Reshaping a nanobody against a halobacterial output domain

An arginine on a helix stands out in this site, offering a long side chain to lie against and a backbone open to hydrogen bonding. It belongs to a halobacterial output domain-containing protein from Haloarculaceae, and our sequence may be just one domain of that protein.

The target: MPREPSDDDEQRGDPPGIVRAQIEPRSETADNEFLELVARLEGVDTTELPSLYREVNHTIENLFKTPPSSAAQMEVAFSYSGYRVTIDQRGNVKLVRVDDSGTA

The starting nanobody: QVQLQESGGGLVQAGGSLKLSCTASGLTSNNHIMGWFRQIARKKREFVASIIIIRDKTNYLDSVKGRFIISRDDAKNTLYLQMNSLKPEDTAVYYCAARDITRPGNYFSEYDYWGQGTQVTVSS

Predicted structure:
Amino acid sequence: MPREPSDDDEQRGDPPGIVRAQIEPRSETADNEFLELVARLEGVDTTELPSLYREVNHTIENLFKTPPSSAAQMEVAFSYSGYRVTIDQRGNVKLVRVDDSGTA
Amino acid sequence: QVQLQESGGGLVQAGGSLKLSCTASGLTSNNHIMGWFRQIARKKREFVASIIIIRDKTNYLDSVKGRFIISRDDAKNTLYLQMNSLKPEDTAVYYCAARDITRPGNYFSEYDYWGQGTQVTVSS
């Protein structure tokens, strides 16, 4: 094997069902940016999505409003609209599609 | 650097079928929507079909629904357009395109990457 292939192995591309994106880490806009992101991934208007507030309350807003120390490396994780979602303090979003194809 | 290359165009009689391919290099994430557009002579380029990769969700121009099928082979990093029941009105240059659907401010009509196009000609 070449000497330095391991640094680039993780850049090969995400496994099926995973998307990585970036939102601005600002409490005033993060909920809307996240909703618009999911709407684009689903190919629908944001009004067709489940209520973010009812599903996760102010979780995203609070992550950015009074952020913990950057050393804490805080992440929030929740399920929304068929995705398992992780968002960190820098606004990095990971969405994992939860596939229901096993249920007819 | 993303590069798209179409193939599979040609001359076909009305009622016939053709399968277009688009090989993508440098497109390594699920972050994209991919699509087919066509340019009929003297008209604006028009949307034909798209697939949202993460969702595997397809959309079609109404006039091609039921005749055209968009699909993708992930192992080959290739997008396909199966065109059945072709009509002379389907004659056009067909383009493969891709857009990063996760970027804020991107709208559905603006694609970032385009192929060179492949001619499809349907004779009566």

Numbering runs sequentially along each chain, with no antibody scheme. That arginine is Arg40, which shares its helix with Leu37, Leu41 and Glu42. Nearby, a target loop through Gly17 leads into a strand running from Ile18 to Ala21. The nanobody's CDR1 meets this loop and strand, CDR3 meets the helix, and CDR2 reaches both.

Every structure and outcome here comes from prediction, and no binding was measured. Each candidate is compared with the parent sequence, the best design so far.

Problem: What happens with N31Q in CDR1 and I52Y in CDR2?

Solution: Predicted binding is sharply reduced, and no reliable pose emerges. The binder's Asn31 was hydrogen-bonded to the target's Arg20 backbone, and its Ile52 rested on Leu41. Both replacements are larger, so crowding is plausible, though either could be responsible.

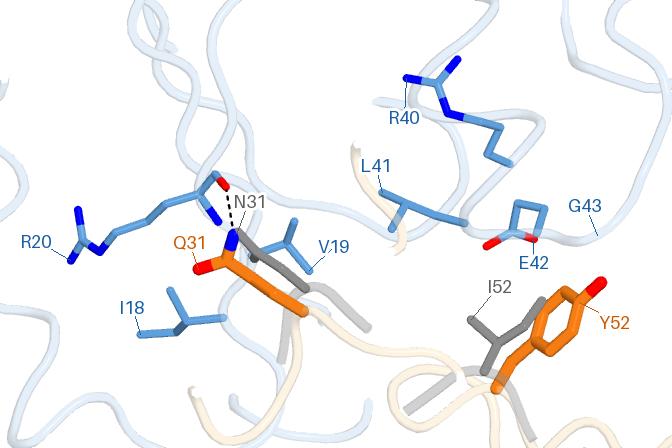
N31Q and I52Y near the target's Arg20 and Leu41, with old side chains gray, new ones orange and target residues blue. Here and below, any dashes link polar atoms that lie close in one sampled model; the discussion ignores those that don't recur across predictions.

Problem: How does N30L in CDR1 fare with R103K in CDR3?

Solution: The pair is computed to be unfavorable. Leucine leans on the target's Pro16 but cannot make Asn30's hydrogen bonds to the Pro15 and Ile18 backbone. That loss may outweigh the gains: the binder's Lys103 backbone bonds to Arg40, and its Ile101 reaches Leu41.

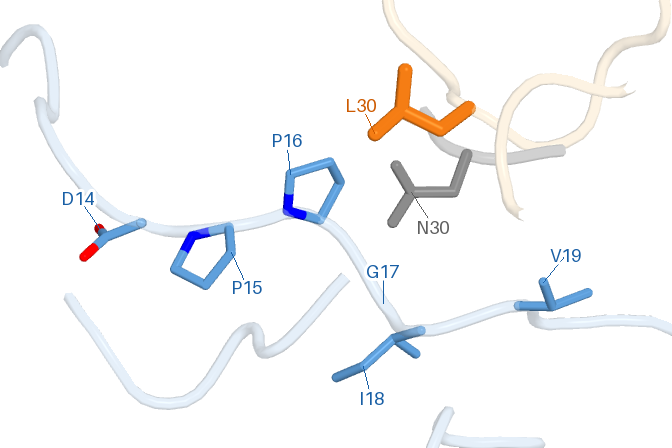
N30L beside target residues Asp14 to Val19.

Problem: What about I101M and Y111E, both in CDR3?

Solution: Predicted binding is improved, and this becomes the parent sequence. Met101 keeps isoleucine's backbone hydrogen bond and packing with the target's Arg40, and extends to Leu41. Added nonpolar contact could explain the gain, although position 111, with no lasting target contact before or after, may contribute indirectly.

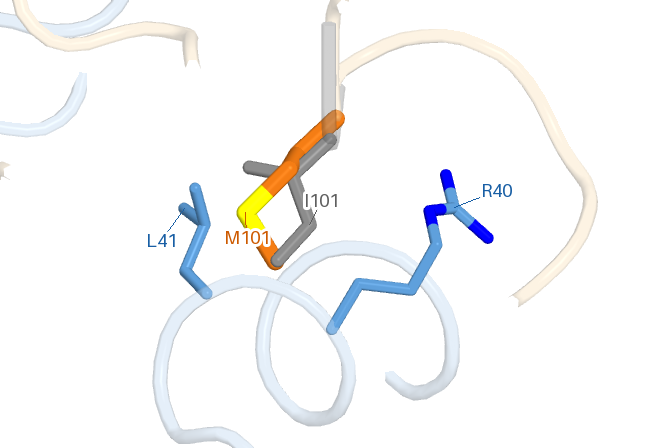
I101M with the target's Arg40 and Leu41.

Problem: What do R55S and K57S do in CDR2?

Solution: They are computed to be strongly unfavorable, leaving the pose uncertain. The binder's Arg55 formed a salt bridge with the target's Glu42, while Lys57 bonded to the backbone of Glu42 and Gly43. Serine is uncharged and probably too short to replace either.

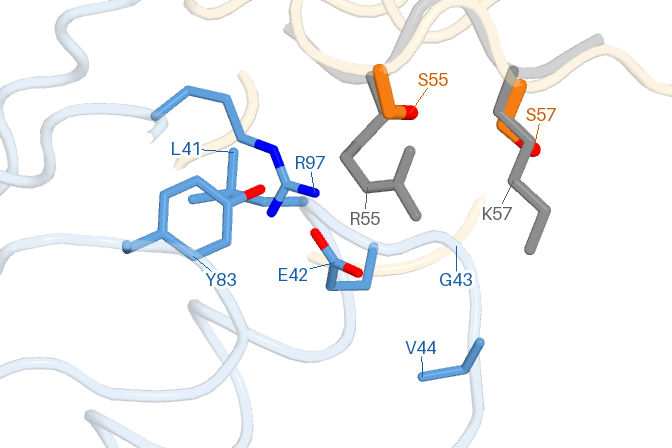
R55S and K57S, overlaid on the earlier pose, near the target's Glu42, Gly43 and Arg97.

Problem: How does I52Y in CDR2 behave alongside M101E in CDR3?

Solution: Predicted binding is greatly reduced, with no dependable pose. The binder's Ile52 only grazed the target from Arg40 to Gly43. Glutamate at 101 might seem to suit Arg40, but it would put charge against nonpolar Leu41. Both candidates carrying Tyr52 lose their pose, so that change is suspect too.

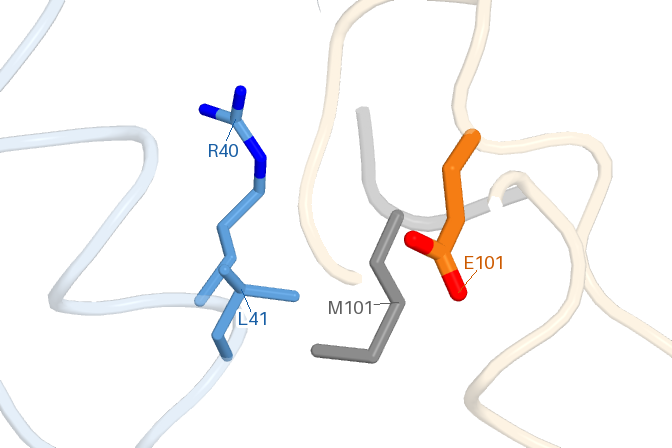
M101E, overlaid on the earlier pose, beside the target's Arg40 and Leu41.

Problem: Where do M101I and R103Y take CDR3?

Solution: Predicted binding is essentially unchanged, so the parent sequence stays. Isoleucine here covers the target's Arg40 and Leu41 as methionine did. Tyr103 retains arginine's bond to Arg40, understandably, since it comes from the binder's backbone.

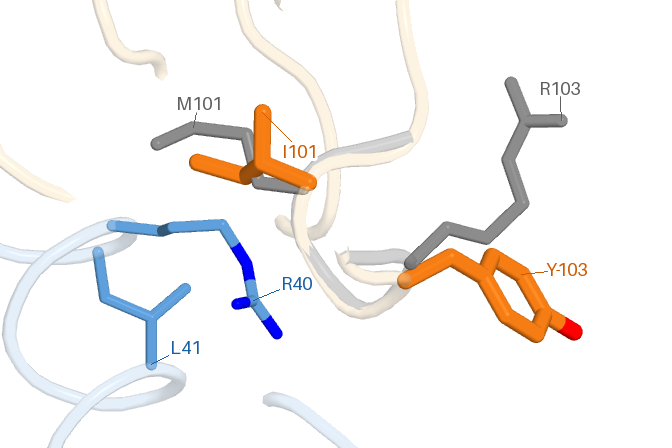
M101I and R103Y with the target's Arg40 and Leu41.

Problem: What follows from T28S and N30F in CDR1?

Solution: The pair is computed to be about neutral and is not kept. Position 28 loses a faint touch on the target's Gln11. Phe30 trades a hydrogen bond to the Ile18 backbone for packing on Gly17, perhaps an even exchange, since glycine leaves room for a flat ring.

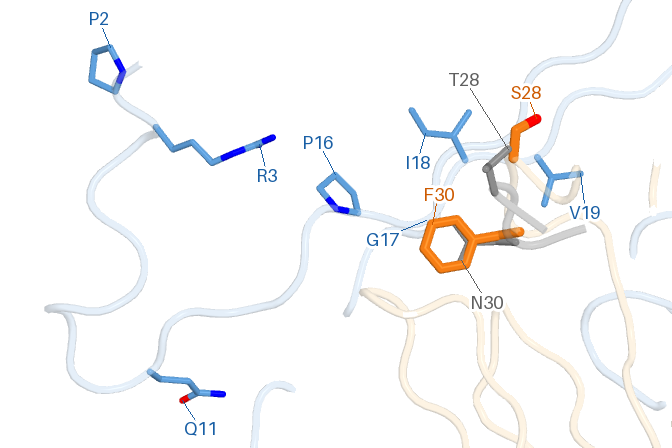
T28S and N30F near the target's Gln11, Gly17 and Ile18.

Problem: How about N31S in CDR1 with Y107S in CDR3?

Solution: This candidate is computed to be favorable and takes over as the parent sequence. Ser31 gives up asparagine's bond to the target's Arg20 backbone and settles against Val19. A small residue may fit this strand better, but Y107S shares the result, despite neither residue at 107 holding a target contact.

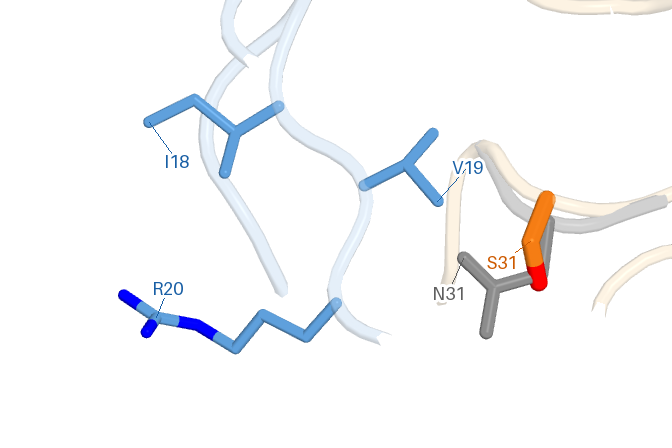
N31S beside the target's Ile18, Val19 and Arg20.

Problem: What is the effect of M101K and G105S in CDR3?

Solution: Predicted binding is heavily reduced, and the pose becomes unreliable. Lysine brings positive charge to where methionine lay on the target's Arg40 and Leu41, inviting repulsion. Gly105 only brushed Arg40, but its flexibility may matter to the binder's loop.

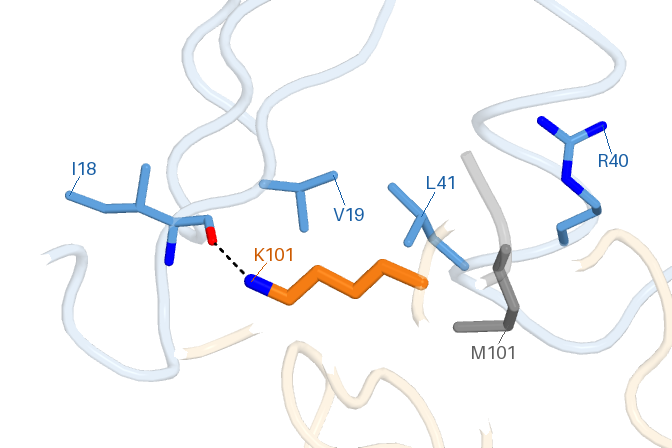
M101K near the target's Arg40 and Leu41.

Problem: What comes of N30S in CDR1 and R55Q in CDR2?

Solution: Predicted binding is reduced. Ser30 bonds to the target's Gly17 backbone in place of Pro15 and Ile18. Gln55 hydrogen-bonds to Glu42 and Tyr83 and avoids arginine's like-charge encounter with the target's Arg97, but forfeits the Glu42 salt bridge, which may be worth more.

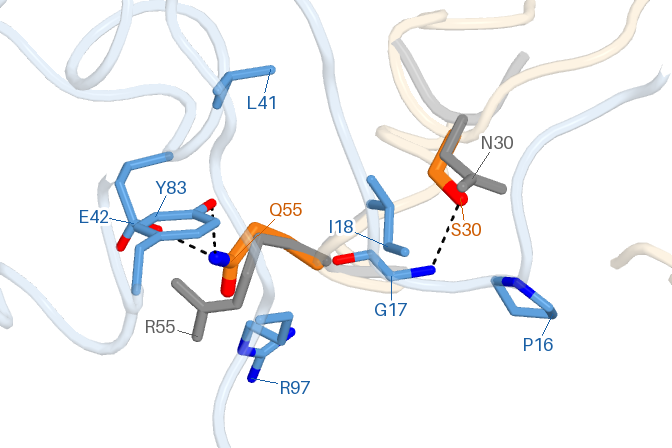
N30S and R55Q with the target's Gly17, Glu42, Tyr83 and Arg97.

Problem: How do I54A in CDR2 and P104D in CDR3 turn out?

Solution: They are computed to be very unfavorable, with no trustworthy pose. The binder's Ile54 nestled among the target's Gly17, Val19, Leu41 and Arg97, a space alanine would probably leave underfilled. Pro104 hardly met Arg40, though replacing it could loosen CDR3.

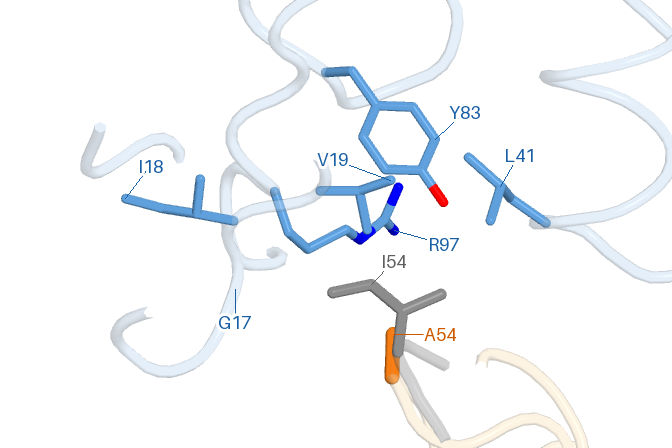
I54A, overlaid on the earlier pose, among the target's Gly17, Val19, Leu41 and Arg97.

Problem: What happens when N30W in CDR1 joins R103D in CDR3?

Solution: The combination is computed to be unfavorable. Trp30 spreads over the target's Asp14, Pro15 and Pro16, bonding to the Asp14 and Pro15 backbone while losing Ile18. Asp103 keeps its backbone bond to Arg40 without gaining a salt bridge. These contacts do not clearly explain the decline.

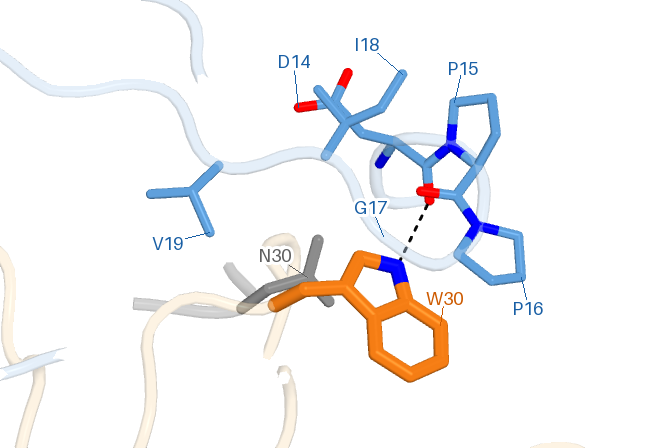
N30W beside target residues Asp14 to Val19.

Problem: And N30M in CDR1 with T102D in CDR3?

Solution: Predicted binding is much reduced, and no convincing pose remains. Met30 lacks asparagine's hydrogen bonding, but so did the tolerated phenylalanine. Suspicion therefore leans toward Asp102, which puts charge where threonine touched the target's nonpolar Ala21 and Leu37.

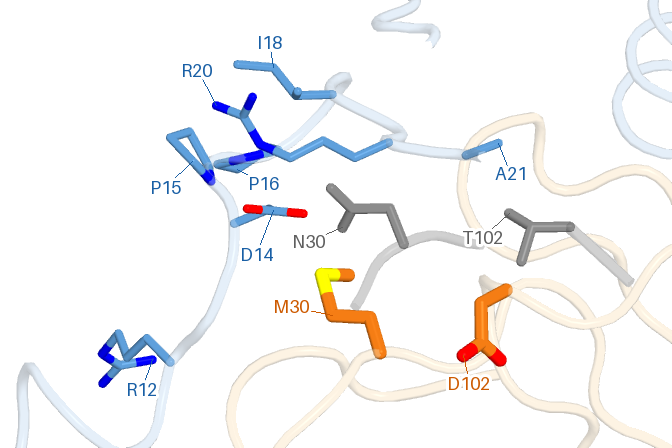
N30M and T102D, overlaid on the earlier pose, near the target's Pro15, Ile18 and Ala21.

Problem: What do R55E in CDR2 and T102H in CDR3 bring?

Solution: They are computed to be highly unfavorable, with the pose left in doubt. Glu55 might complement the target's Arg97, but it would face Glu42, its former salt-bridge partner, with like charge. His102 may also be too bulky beside Ala21 and Leu37.

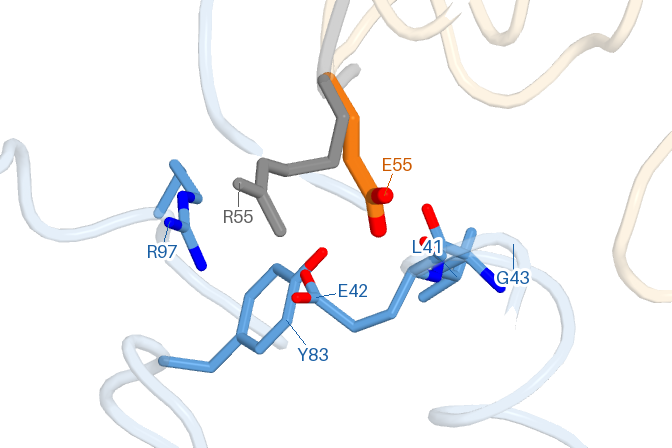
R55E, overlaid on the earlier pose, near the target's Glu42 and Arg97.

Problem: How does CDR1 respond to N30D and S31P?

Solution: Predicted binding is steeply reduced, without a credible pose. Aspartate cannot donate asparagine's side-chain hydrogen bonds to the target's Pro15 and Ile18. Proline constrains the binder's backbone where Ser31 met Val19, possibly distorting the loop. This pair alone cannot separate the two.

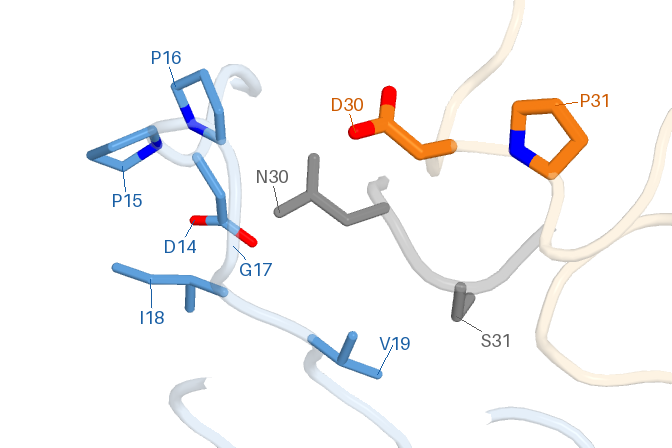
N30D and S31P beside target residues Asp14 to Val19.

Problem: What results from N30Q in CDR1 and I54L in CDR2?

Solution: Predicted binding is roughly unchanged, and the parent sequence stands. Gln30 shifts to the target's Pro16 and the Gly17 backbone, while the binder's Thr28 loses a backbone bond to Asp14. Leu54 keeps Gly17 and exchanges Val19, Leu41 and Arg97 for Tyr83, suggesting that similar nonpolar bulk can serve.

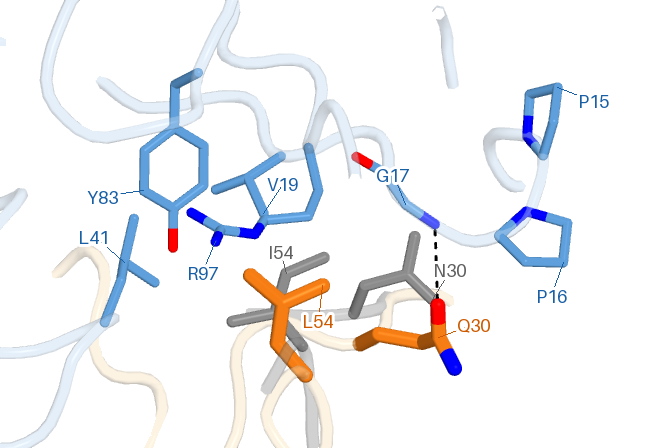
N30Q and I54L with the target's Pro16, Gly17, Val19 and Tyr83.

Problem: How does N30D in CDR1 fare with M101L in CDR3?

Solution: Predicted binding is improved, giving a new parent sequence. Asp30 bonds to the target's Gly17 backbone instead of Pro15 and Ile18. Leu101 preserves methionine's contacts with Arg40 and Leu41. Neither change can claim the gain alone, but aspartate's acceptance here points to proline as the problem in the N30D and S31P pair.

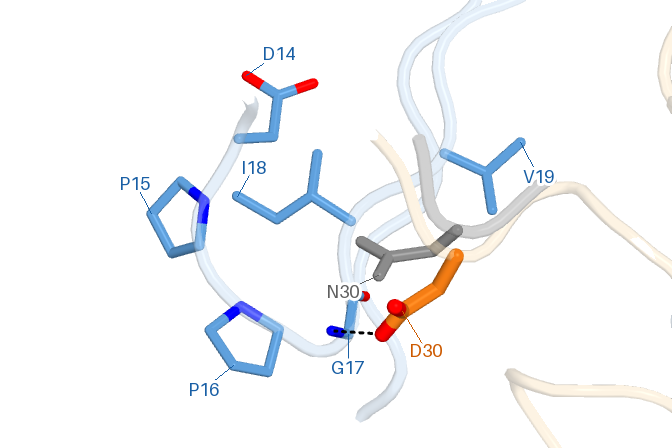
N30D beside the target's Gly17 and neighboring residues.

Problem: What about R55N in CDR2 and G105D in CDR3?

Solution: This candidate is computed to be strongly unfavorable. Asn55 only skims the target's Leu41 and Glu42, the salt bridge disappears, and the binder's Lys57 loses its bond to the Glu42 backbone. Asp105, like glycine, scarcely reaches Arg40, so the weakened CDR2 contacts seem the likelier cause.

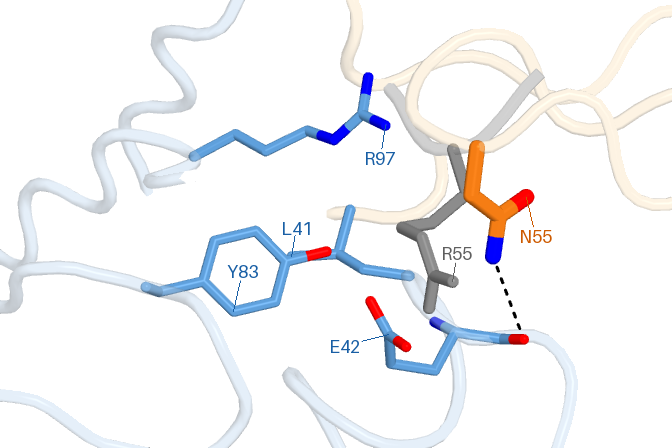
R55N near the target's Leu41, Glu42, Tyr83 and Arg97.

The best design carries N30D, N31S, I101L, Y107S and Y111E. Its interface is confidently modelled, and its predicted binding is greatly improved over the start.

The final sequence: QVQLQESGGGLVQAGGSLKLSCTASGLTSDSHIMGWFRQIARKKREFVASIIIIRDKTNYLDSVKGRFIISRDDAKNTLYLQMNSLKPEDTAVYYCAARDLTRPGNSFSEEDYWGQGTQVTVSS

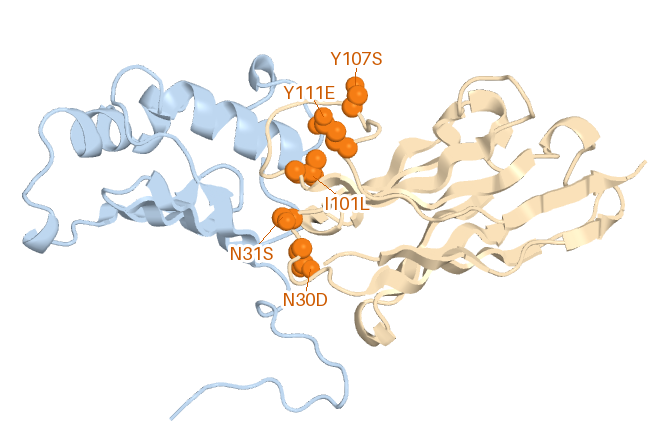
The whole final complex, with the target pale blue, the binder pale orange and side chains that differ from the start as orange spheres.

So what does this target want? With changes always tested in pairs, preferences remain inferences. In CDR3, the predictions favor leucine or a similar nonpolar residue at 101 against the target's Arg40 and Leu41, threonine at 102 against Ala21 and Leu37, and backbone bonds to Arg40 from 101 and 103. In CDR2, they favor isoleucine or leucine at 54, arginine at 55 to pair with Glu42, and lysine at 57 to reach the Glu42 and Gly43 backbone. In CDR1, they favor a small serine at 31 against Val19, while the more permissive position 30 fares best as aspartate beside Gly17, paired with Leu101.

The predictions argue against charge at binder positions 101 and 102, added bulk at 52 or 102, alanine at 54, glutamine or proline at 31, and replacing Pro104 or Gly105. Every candidate that gives up Arg55 also has reduced predicted binding.